# Fitting a minibinder to a basic, partly oily surface

How can one small protein satisfy both a cluster of positive charges and a patch of exposed nonpolar side chains? That is the problem posed by this site on a restriction endonuclease type II-like domain-containing protein from Thermoactinomycetaceae. All structures and binding effects here are computed, not measured, and may be mistaken.

The target: MAAPFHVQLKKNWNHLKKIFRFWKILIVERRIPDWQLIKCDSYIERRLYQALKREGYRVKTQYRIRGYDVDIVIPRYRLAIECDGRQWHRSSEQKKRDRRKSAKIAKAGWKVMRFTGKEINNNIARCIQKVNDYTGKY

The starting binder, 83 residues long: GPSIFDLLRSLLDRIFPPTPAQAAAEAAADDDDQDAEADVLANDPNKPDPQNATPESLRRYGFSPVYLREQLRDFIRYLERIA

Predicted complex (target, then binder):
């Protein structure tokens, strides 16, 4: 059941890129890196993370819940946020796996929100408003 | 003997000692499921209150020892997980 060798090489390369960016910021730029930002796997995740952080939320990324990596969480409100790319390219099996993930996270007591890349890129203020409505922030 | 990651965590403790809330969260952590850690983090009084957050308070928190420790500790956890 191990991933094929070329898939494993790509995963290792992605890990190395994140480690090198952390090191570069720490040693070369002499700043403490934002590790939660570096861990993000996509532009839309980074964009939403930064907006939530600016709103004042304590945000974690790639957070493990019940064996799943959740894109973004806000632990104070037990809120789990998934950033979806282009959904019409997903197979029916992939969609079913995504529903199982969401259901398991919800069964653990997390509120699950899902935002598309279009929503994040084109109307991030609405995404933030939905989070604020849930948390009670004005 | 102690692992390289144990040594890194020891160095981190010396530079940025944990608060009681951080120590509790770190003791609750599980690499497979961070749910218990989330409960401790949810109740940490040292985090900015989103209801009263200002650009200045967020900037101040971003340079705080509490925040810096969290970032570095999470990075060490990541290194250990992929090793």
């Amino acid at each position: 059941m191990a991933a094929p060798f070329h898939v494993q090489l790509k995963k290792n390369w992605n890990h190395l890129k994140k480690i090198f960016r952390f090191w570069k910021i720490l040693i070369v730029e002499r700043r403490i890196p934002d590790w939660q930002l570096i861990k993000c796997d996509s532009y839309i995740e980074r964009r939403l993370y930064q907006a939530l952080k600016r709103e004042g939320y304590r945000v974690k990324t790639q957070y493990r819940i019940r064996g799943y990596d959740v894109d973004i969480v806000i632990p104070r409100y037990r809120l789990a946020i998934e950033c979806d790319g282009r959904q019409w390219h997903r197979s029916s099996e992939q969609k079913k796996r995504d529903r199982r993930k969401s259901a398991k996270i919800a069964k653990a007591g997390w509120k699950v929100m899902r935002f598309t890349g279009k929503e994040i890129n084109n109307n991030i203020a609405r995404c933030i408003q939905k989070v604020n409505d849930y948390t009670g922030k004005y | 003997g102690p692992s390289i990651f144990d040594l890194l965590r020891s160095l981190l403790d010396r530079i940025f000692p944990p608060t009681p809330a951080q120590a509790a969260a770190e003791a609750a952590a599980d690499d497979d499921d961070q749910d218990a850690e989330a409960d401790v983090l949810a109740n940490d009084p040292n985090k900015p209150d989103p209801q009263n957050a200002t650009p200045e308070s967020l900037r101040r928190y971003g340079f705080s020892p509490v925040y810096l420790r969290e970032q570095l500790r999470d990075f060490i956890r990541y290194l250990e997980r992929i090793a």

The binder's third helix meets the target's R66, R78, Y63 and W110, and the following loop passes the target's R58. Its fifth helix covers the target's I19, F22, I32 and W35. Each mutant is made from the best design so far and compared with it.

## The third and fifth helices and the loop between

Would L41Y+F75M be expected to raise or lower binding? Most likely neither, so the starting design stays. The binder's L41 packs against the target's K60 and P75, whereas tyrosine only grazes R58 and K60. The binder's M75 keeps phenylalanine's contacts with the target's F22 and W35 and adds I19 as the pose shifts. A flexible nonpolar side chain seems acceptable there.

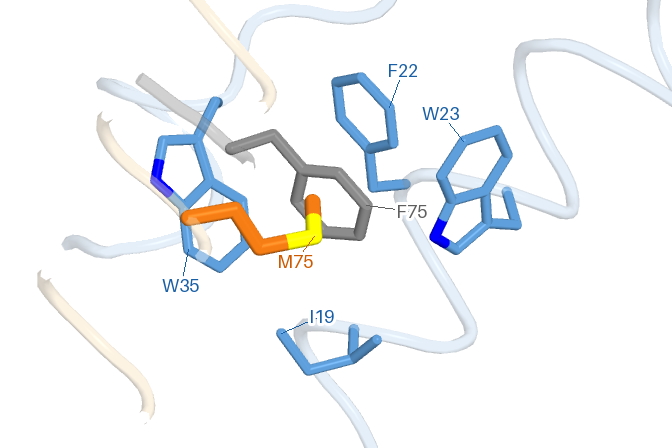
F75M beside the target's I19, F22, W23 and W35, with the old side chain gray, the new one orange and target residues blue. In every panel, a dashed line is a polar contact in that particular model; some don't hold up in repeat predictions, and the text doesn't count them.

What does D31A+L68R do to complex formation? It is predicted to favor it, and both substitutions are carried forward. The binder's position 31 loses its backbone hydrogen bond to the target's R64, while R68 rests on the target's I32 as leucine did. The pose shifts, and the binder's D39 gains a salt bridge to the target's R76. Neither substitution can be credited alone.

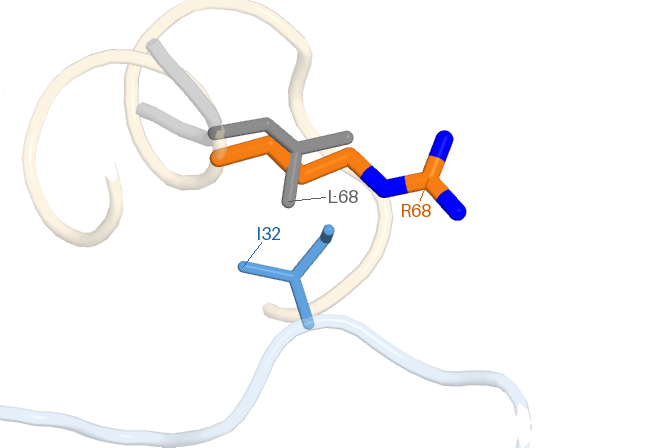
L68R beside the target's I32.

Would K47Y hurt the binder's grip? No, it is predicted to improve it, and Y47 is kept. The lysine has no steady contact in the current pose, but tyrosine packs against the target's R58. Plausibly an aromatic ring suits arginine better than another positive charge does. Elsewhere, the binder's E37 gains a hydrogen bond to the target's Y63, and the new bridge to R76 disappears.

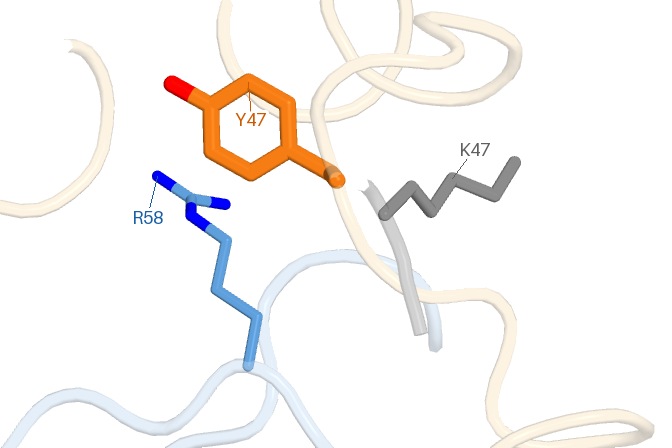
K47Y beside the target's R58, with the old binder laid onto the new pose.

Does L41A+Q71T tend to improve or spoil binding? It is predicted to spoil it and is set aside. The binder's position 41 makes only glancing contact either way. Its Q71, however, hydrogen-bonds to the target's Q36 and the backbone of W35, while the shorter threonine only packs against F22 and I32. Those lost bonds may be the cost, though alanine could contribute.

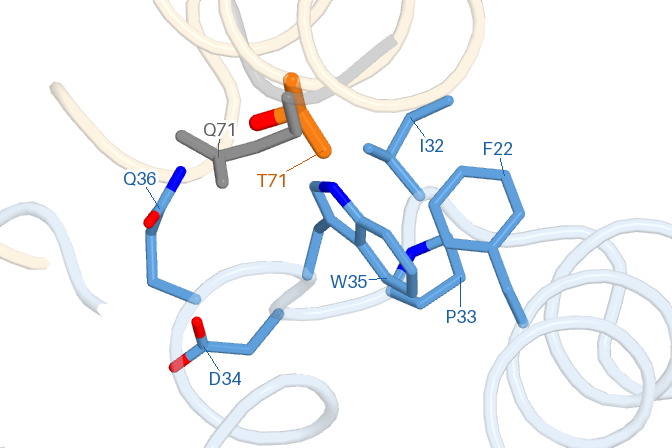
Q71T among the target's F22, I32, P33, D34, W35 and Q36.

Would E37V be expected to raise binding or lower it? Probably neither, and E37 stays. Valine gives up a salt bridge to the target's K60 and the hydrogen bond to Y63, and merely brushes P75. New contacts, including a bridge from the binder's D32 to the target's R66, may compensate.

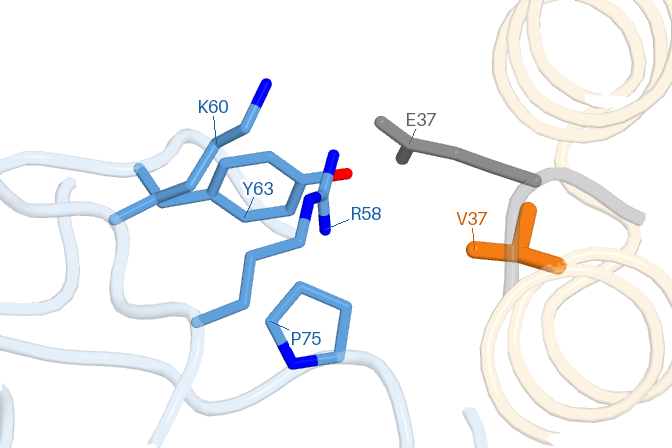
E37V near the target's R58, K60, Y63 and P75.

## The nonpolar face

How does F75M+L79N affect complex formation? It is predicted to disfavor it strongly, and the pair is dropped. The binder's F75 and L79 both cover the target's I19, with F75 also on F22 and W35; the mutant has no reliable bound arrangement. Since M75 was tolerated in an earlier pair, suspicion falls on the polar asparagine.

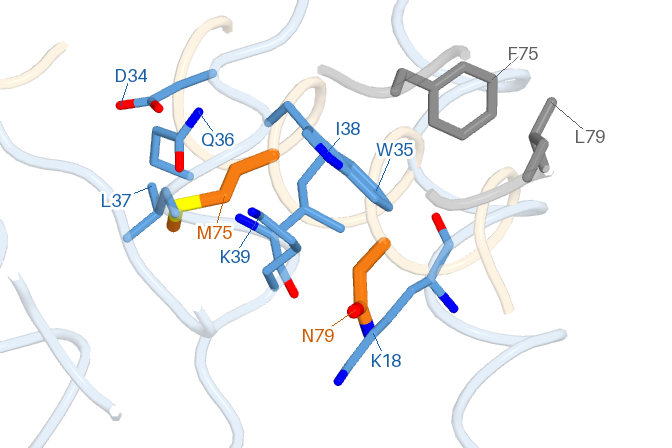
F75M+L79N laid onto the earlier design's pose, with the target's K18 and D34 through K39.

Would L79Q alone weaken the grip? Yes, the predicted loss is large, and leucine stays. Again no convincing pose emerges, and this time one substitution is responsible. An amide gives up hydrogen bonds to water when buried, and the side chain of the target's I19 offers none in return, which probably explains the preference for leucine.

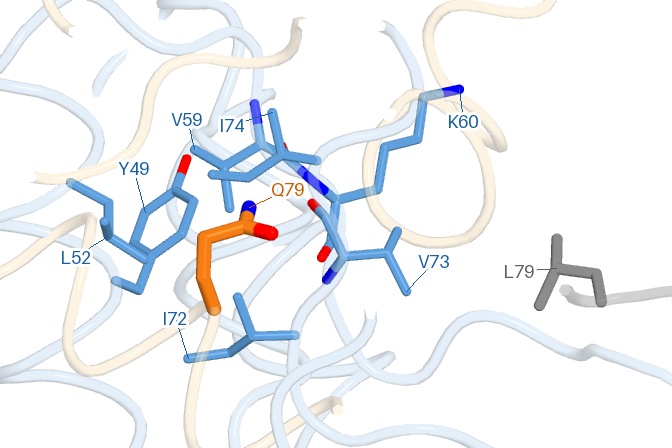
L79Q laid onto the earlier design's pose, with the target's Y49, L52, V59, K60, I72, V73 and I74.

## Around the target's arginines

Is E37H+A53Q likely to improve or spoil binding? The prediction is that it spoils it, so neither is kept. The binder's H37 retains the hydrogen bond to the target's Y63 and packs against P75 and W110, but loses the K60 bridge. Where alanine skimmed the target's G56, Q53 hydrogen-bonds to the backbone from R54 to G56. Yet bridges from the binder's D39 and D49 to the target's R78 and R76 vanish, perhaps outweighing these gains.

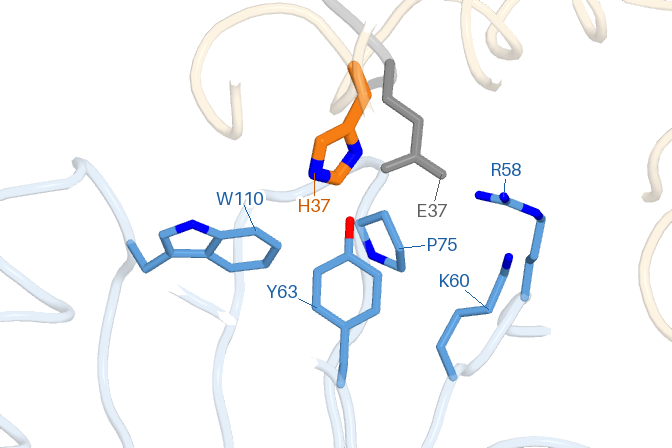
E37H among the target's R58, K60, Y63, P75 and W110.

Is Y47W+E70K predicted to raise or lower binding? Lower it, most likely, and the design stays as it is. Tryptophan keeps the contact with the target's R58 and adds Y57. The binder's E70, though, bridges to the target's R58 and K60, and lysine puts a positive charge beside both. Repulsion is the natural suspect.

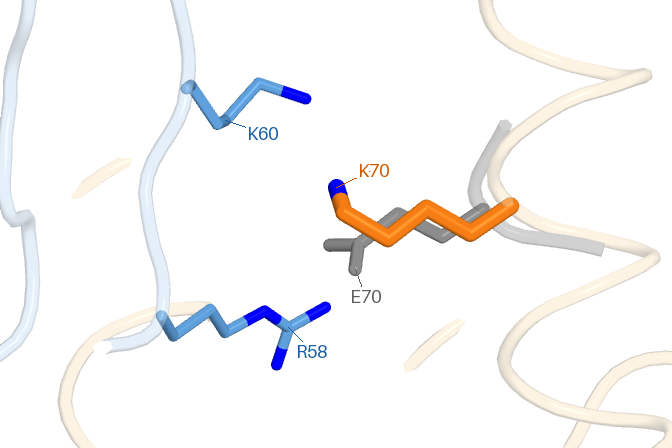
E70K beside the target's R58 and K60.

What happens to complex formation with L72R+L79Y? It is predicted to be strongly disfavored, and both leucines stay. The binder's L72 packs against the target's F22 and I32, and L79 against I19, but the mutant cannot be placed with confidence. A charge or a bulky, hydroxyl-bearing ring could each disrupt this nonpolar face.

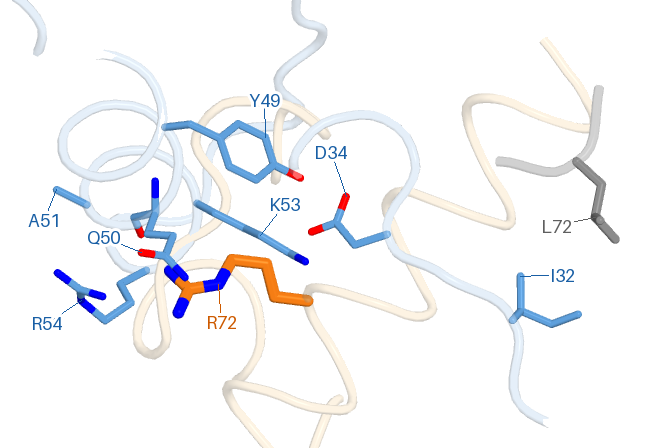
L72R laid onto the earlier design's pose, with the target's I32, D34, Y49, Q50, A51, K53 and R54.

Would Y47W by itself hurt the grip? No, predicted binding holds steady, and tyrosine is retained. Tryptophan still packs against the target's R58, adding Y57 and a hydrogen bond to the G56 backbone without evident benefit. Either ring seems to serve, which points to E70K as the cause of the loss in Y47W+E70K.

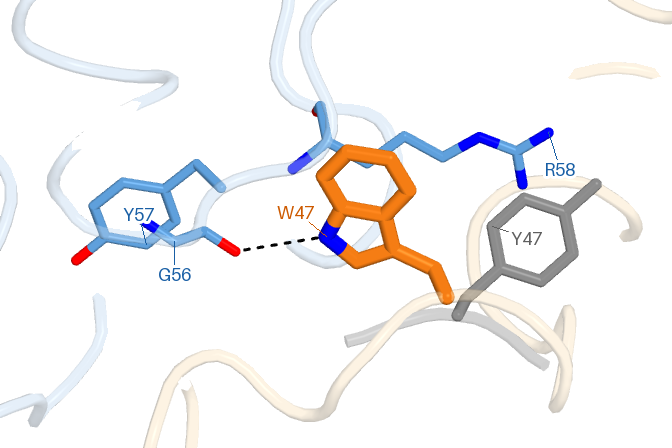
Y47W beside the target's G56, Y57 and R58.

Does Q34D+N43D improve or spoil binding? It is expected to spoil it and goes no further. The binder's Q34 packs against the target's Y63 and hydrogen-bonds to the R64 backbone; the shorter aspartate only skims R64 through G67. The binder's position 43, previously without a steady partner, touches the target's R76 but forms no salt bridge. Extra negative charge apparently is not enough, even on a basic surface.

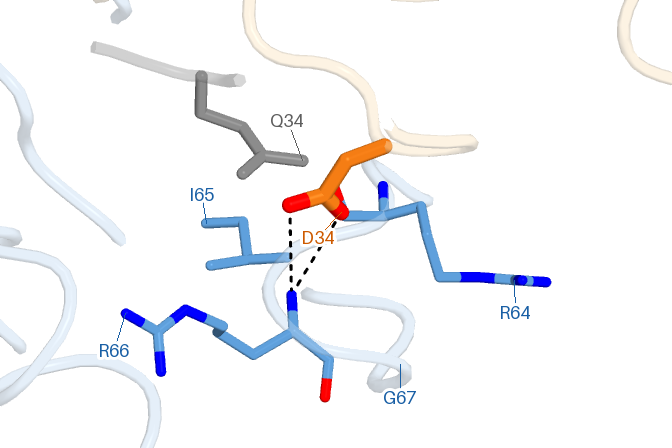
Q34D near the target's R64, I65, R66 and G67, with the old binder laid onto the new pose.

Would P48V be expected to raise or lower binding? It would likely leave it unchanged, so proline stays. Both side chains barely reach the target's G56, and proline also grazes R76, so little seems to be at stake.

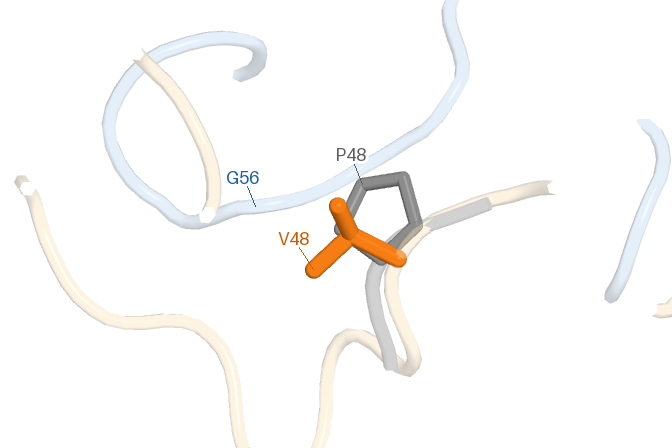
P48V near the target's G56.

## The fourth and fifth helices and their neighbors

What is the effect of L72A+D74P on complex formation? It is predicted to be heavily disfavored, and the pair is discarded. No dependable pose remains. Alanine removes most of the side chain that covers the target's F22 and I32. Proline cannot replace D74's hydrogen bond to the target's Q36 or its bridge to K60, and may also kink the binder's helix. Either substitution could be responsible.

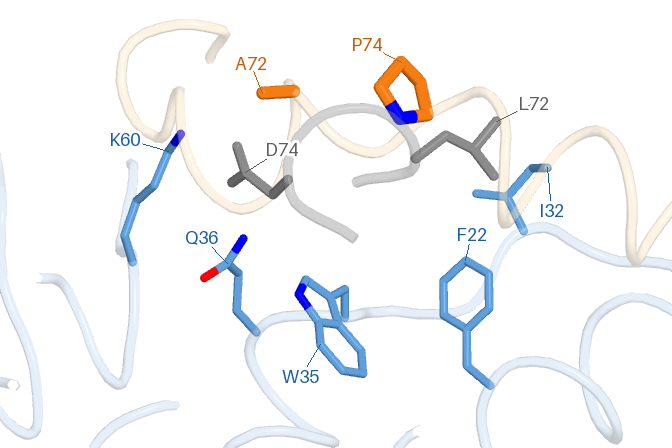
L72A+D74P laid onto the earlier design's pose, with the target's F22, I32, W35, Q36 and K60.

Would Y61W loosen the grip? No, binding is expected to hold, and Y61 stays. Either ring only brushes the target's R58, so the larger one seems to find little more to cover.

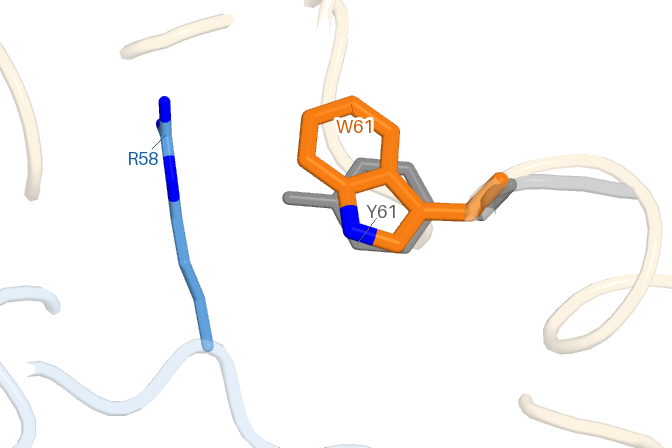
Y61W near the target's R58.

Does G62E+D74Y tend to improve or spoil binding? It is predicted to improve it, and both are carried forward. Where glycine had no steady contact, the binder's E62 forms a salt bridge with the target's K53. Y74 surrenders aspartate's bonds to the target's Q36 and K60 and only grazes W35. The new bridge is an appealing explanation, as is replacing glycine in a helix, but neither substitution is tested alone.

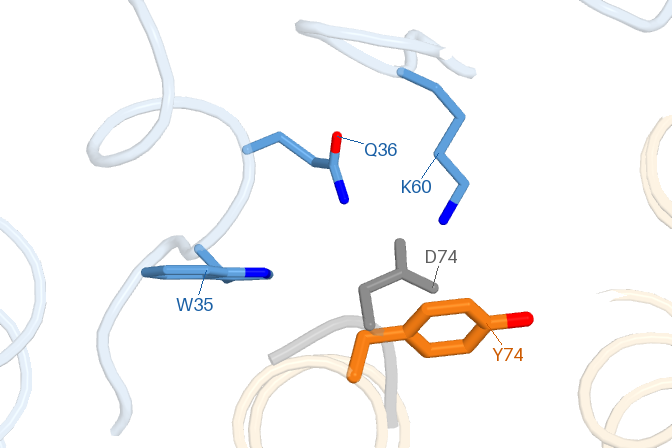
D74Y near the target's W35, Q36 and K60.

Would Y47F+Q71F be expected to raise or lower binding? Lower it sharply, most likely, so neither is adopted. No trustworthy pose is found. The binder's Y47 packs against the target's Y57 and R58 and hydrogen-bonds to the Y57 backbone, while Q71 touches I32 and bonds to the W35 backbone. Phenylalanine's side chain offers no such hydrogen bonds and may crowd position 71, though the two effects cannot be separated.

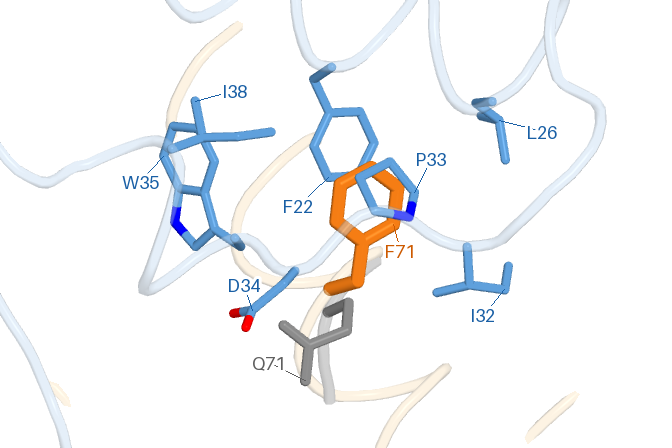
Q71F laid onto the earlier design's pose, with the target's F22, L26, I32, P33, D34, W35 and I38.

How does complex formation fare with E37A+P50T? It is predicted to be strongly disfavored, and the pair is left behind. Alanine loses the hydrogen bond to the target's Y63. The binder's P50 nestles against the target's G56, Y57 and R76, whereas threonine makes no steady contact. Because valine was tolerated at position 37 earlier, losing the proline, which may also stiffen the loop, is the likelier cause.

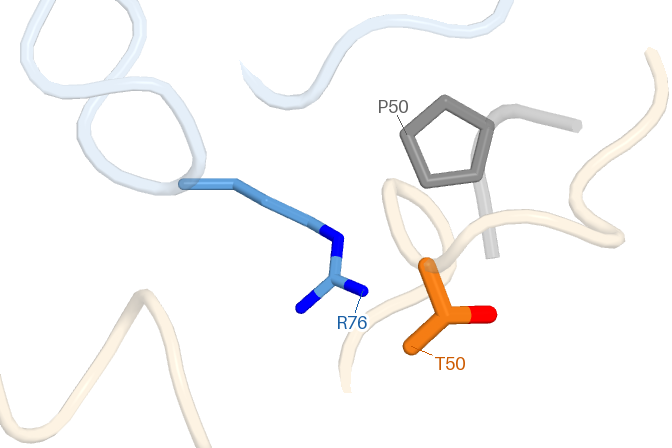
P50T near the target's R76, with the old binder laid onto the new pose.

## What this target wants

The best design overall carries D31A+K47Y+G62E+L68R+D74Y. It is predicted to bind far better than the starting design, with a confidently modelled interface.

Its sequence: GPSIFDLLRSLLDRIFPPTPAQAAAEAAADADDQDAEADVLANDPNYPDPQNATPESLRRYEFSPVYRREQLRYFIRYLERIA

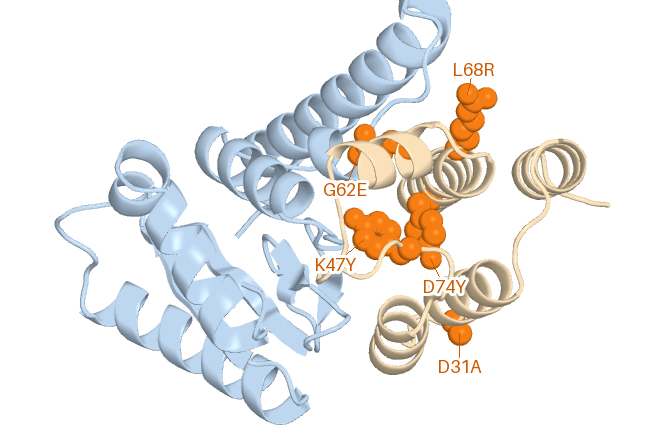
The final complex, with the target pale blue, the binder pale orange and side chains that differ from the start as orange spheres.

The predictions favor a nonpolar face on the binder's fifth helix, with L72, F75 and L79 covering the target's I19, F22, L26, I32 and W35. Beside them, the binder's Q71 bonds to the target's W35 backbone, and Y78 to its H15.

They also favor acidic side chains that reach a definite partner on the target: D35 to R66 and R78, D39 to R78, E62 to K53, and E70 to R58 and K60. The binder's loop does best with an aromatic ring at 47 against the target's R58 and with proline at 50, and glutamine at 34 appears to suit the target's Y63 and R64.

They argue against a polar side chain at the binder's position 79 and a positive charge at 70. Less certainly, since these were tried only in pairs, they discourage shrinking or charging L72, replacing Q71 and putting proline in the fifth helix.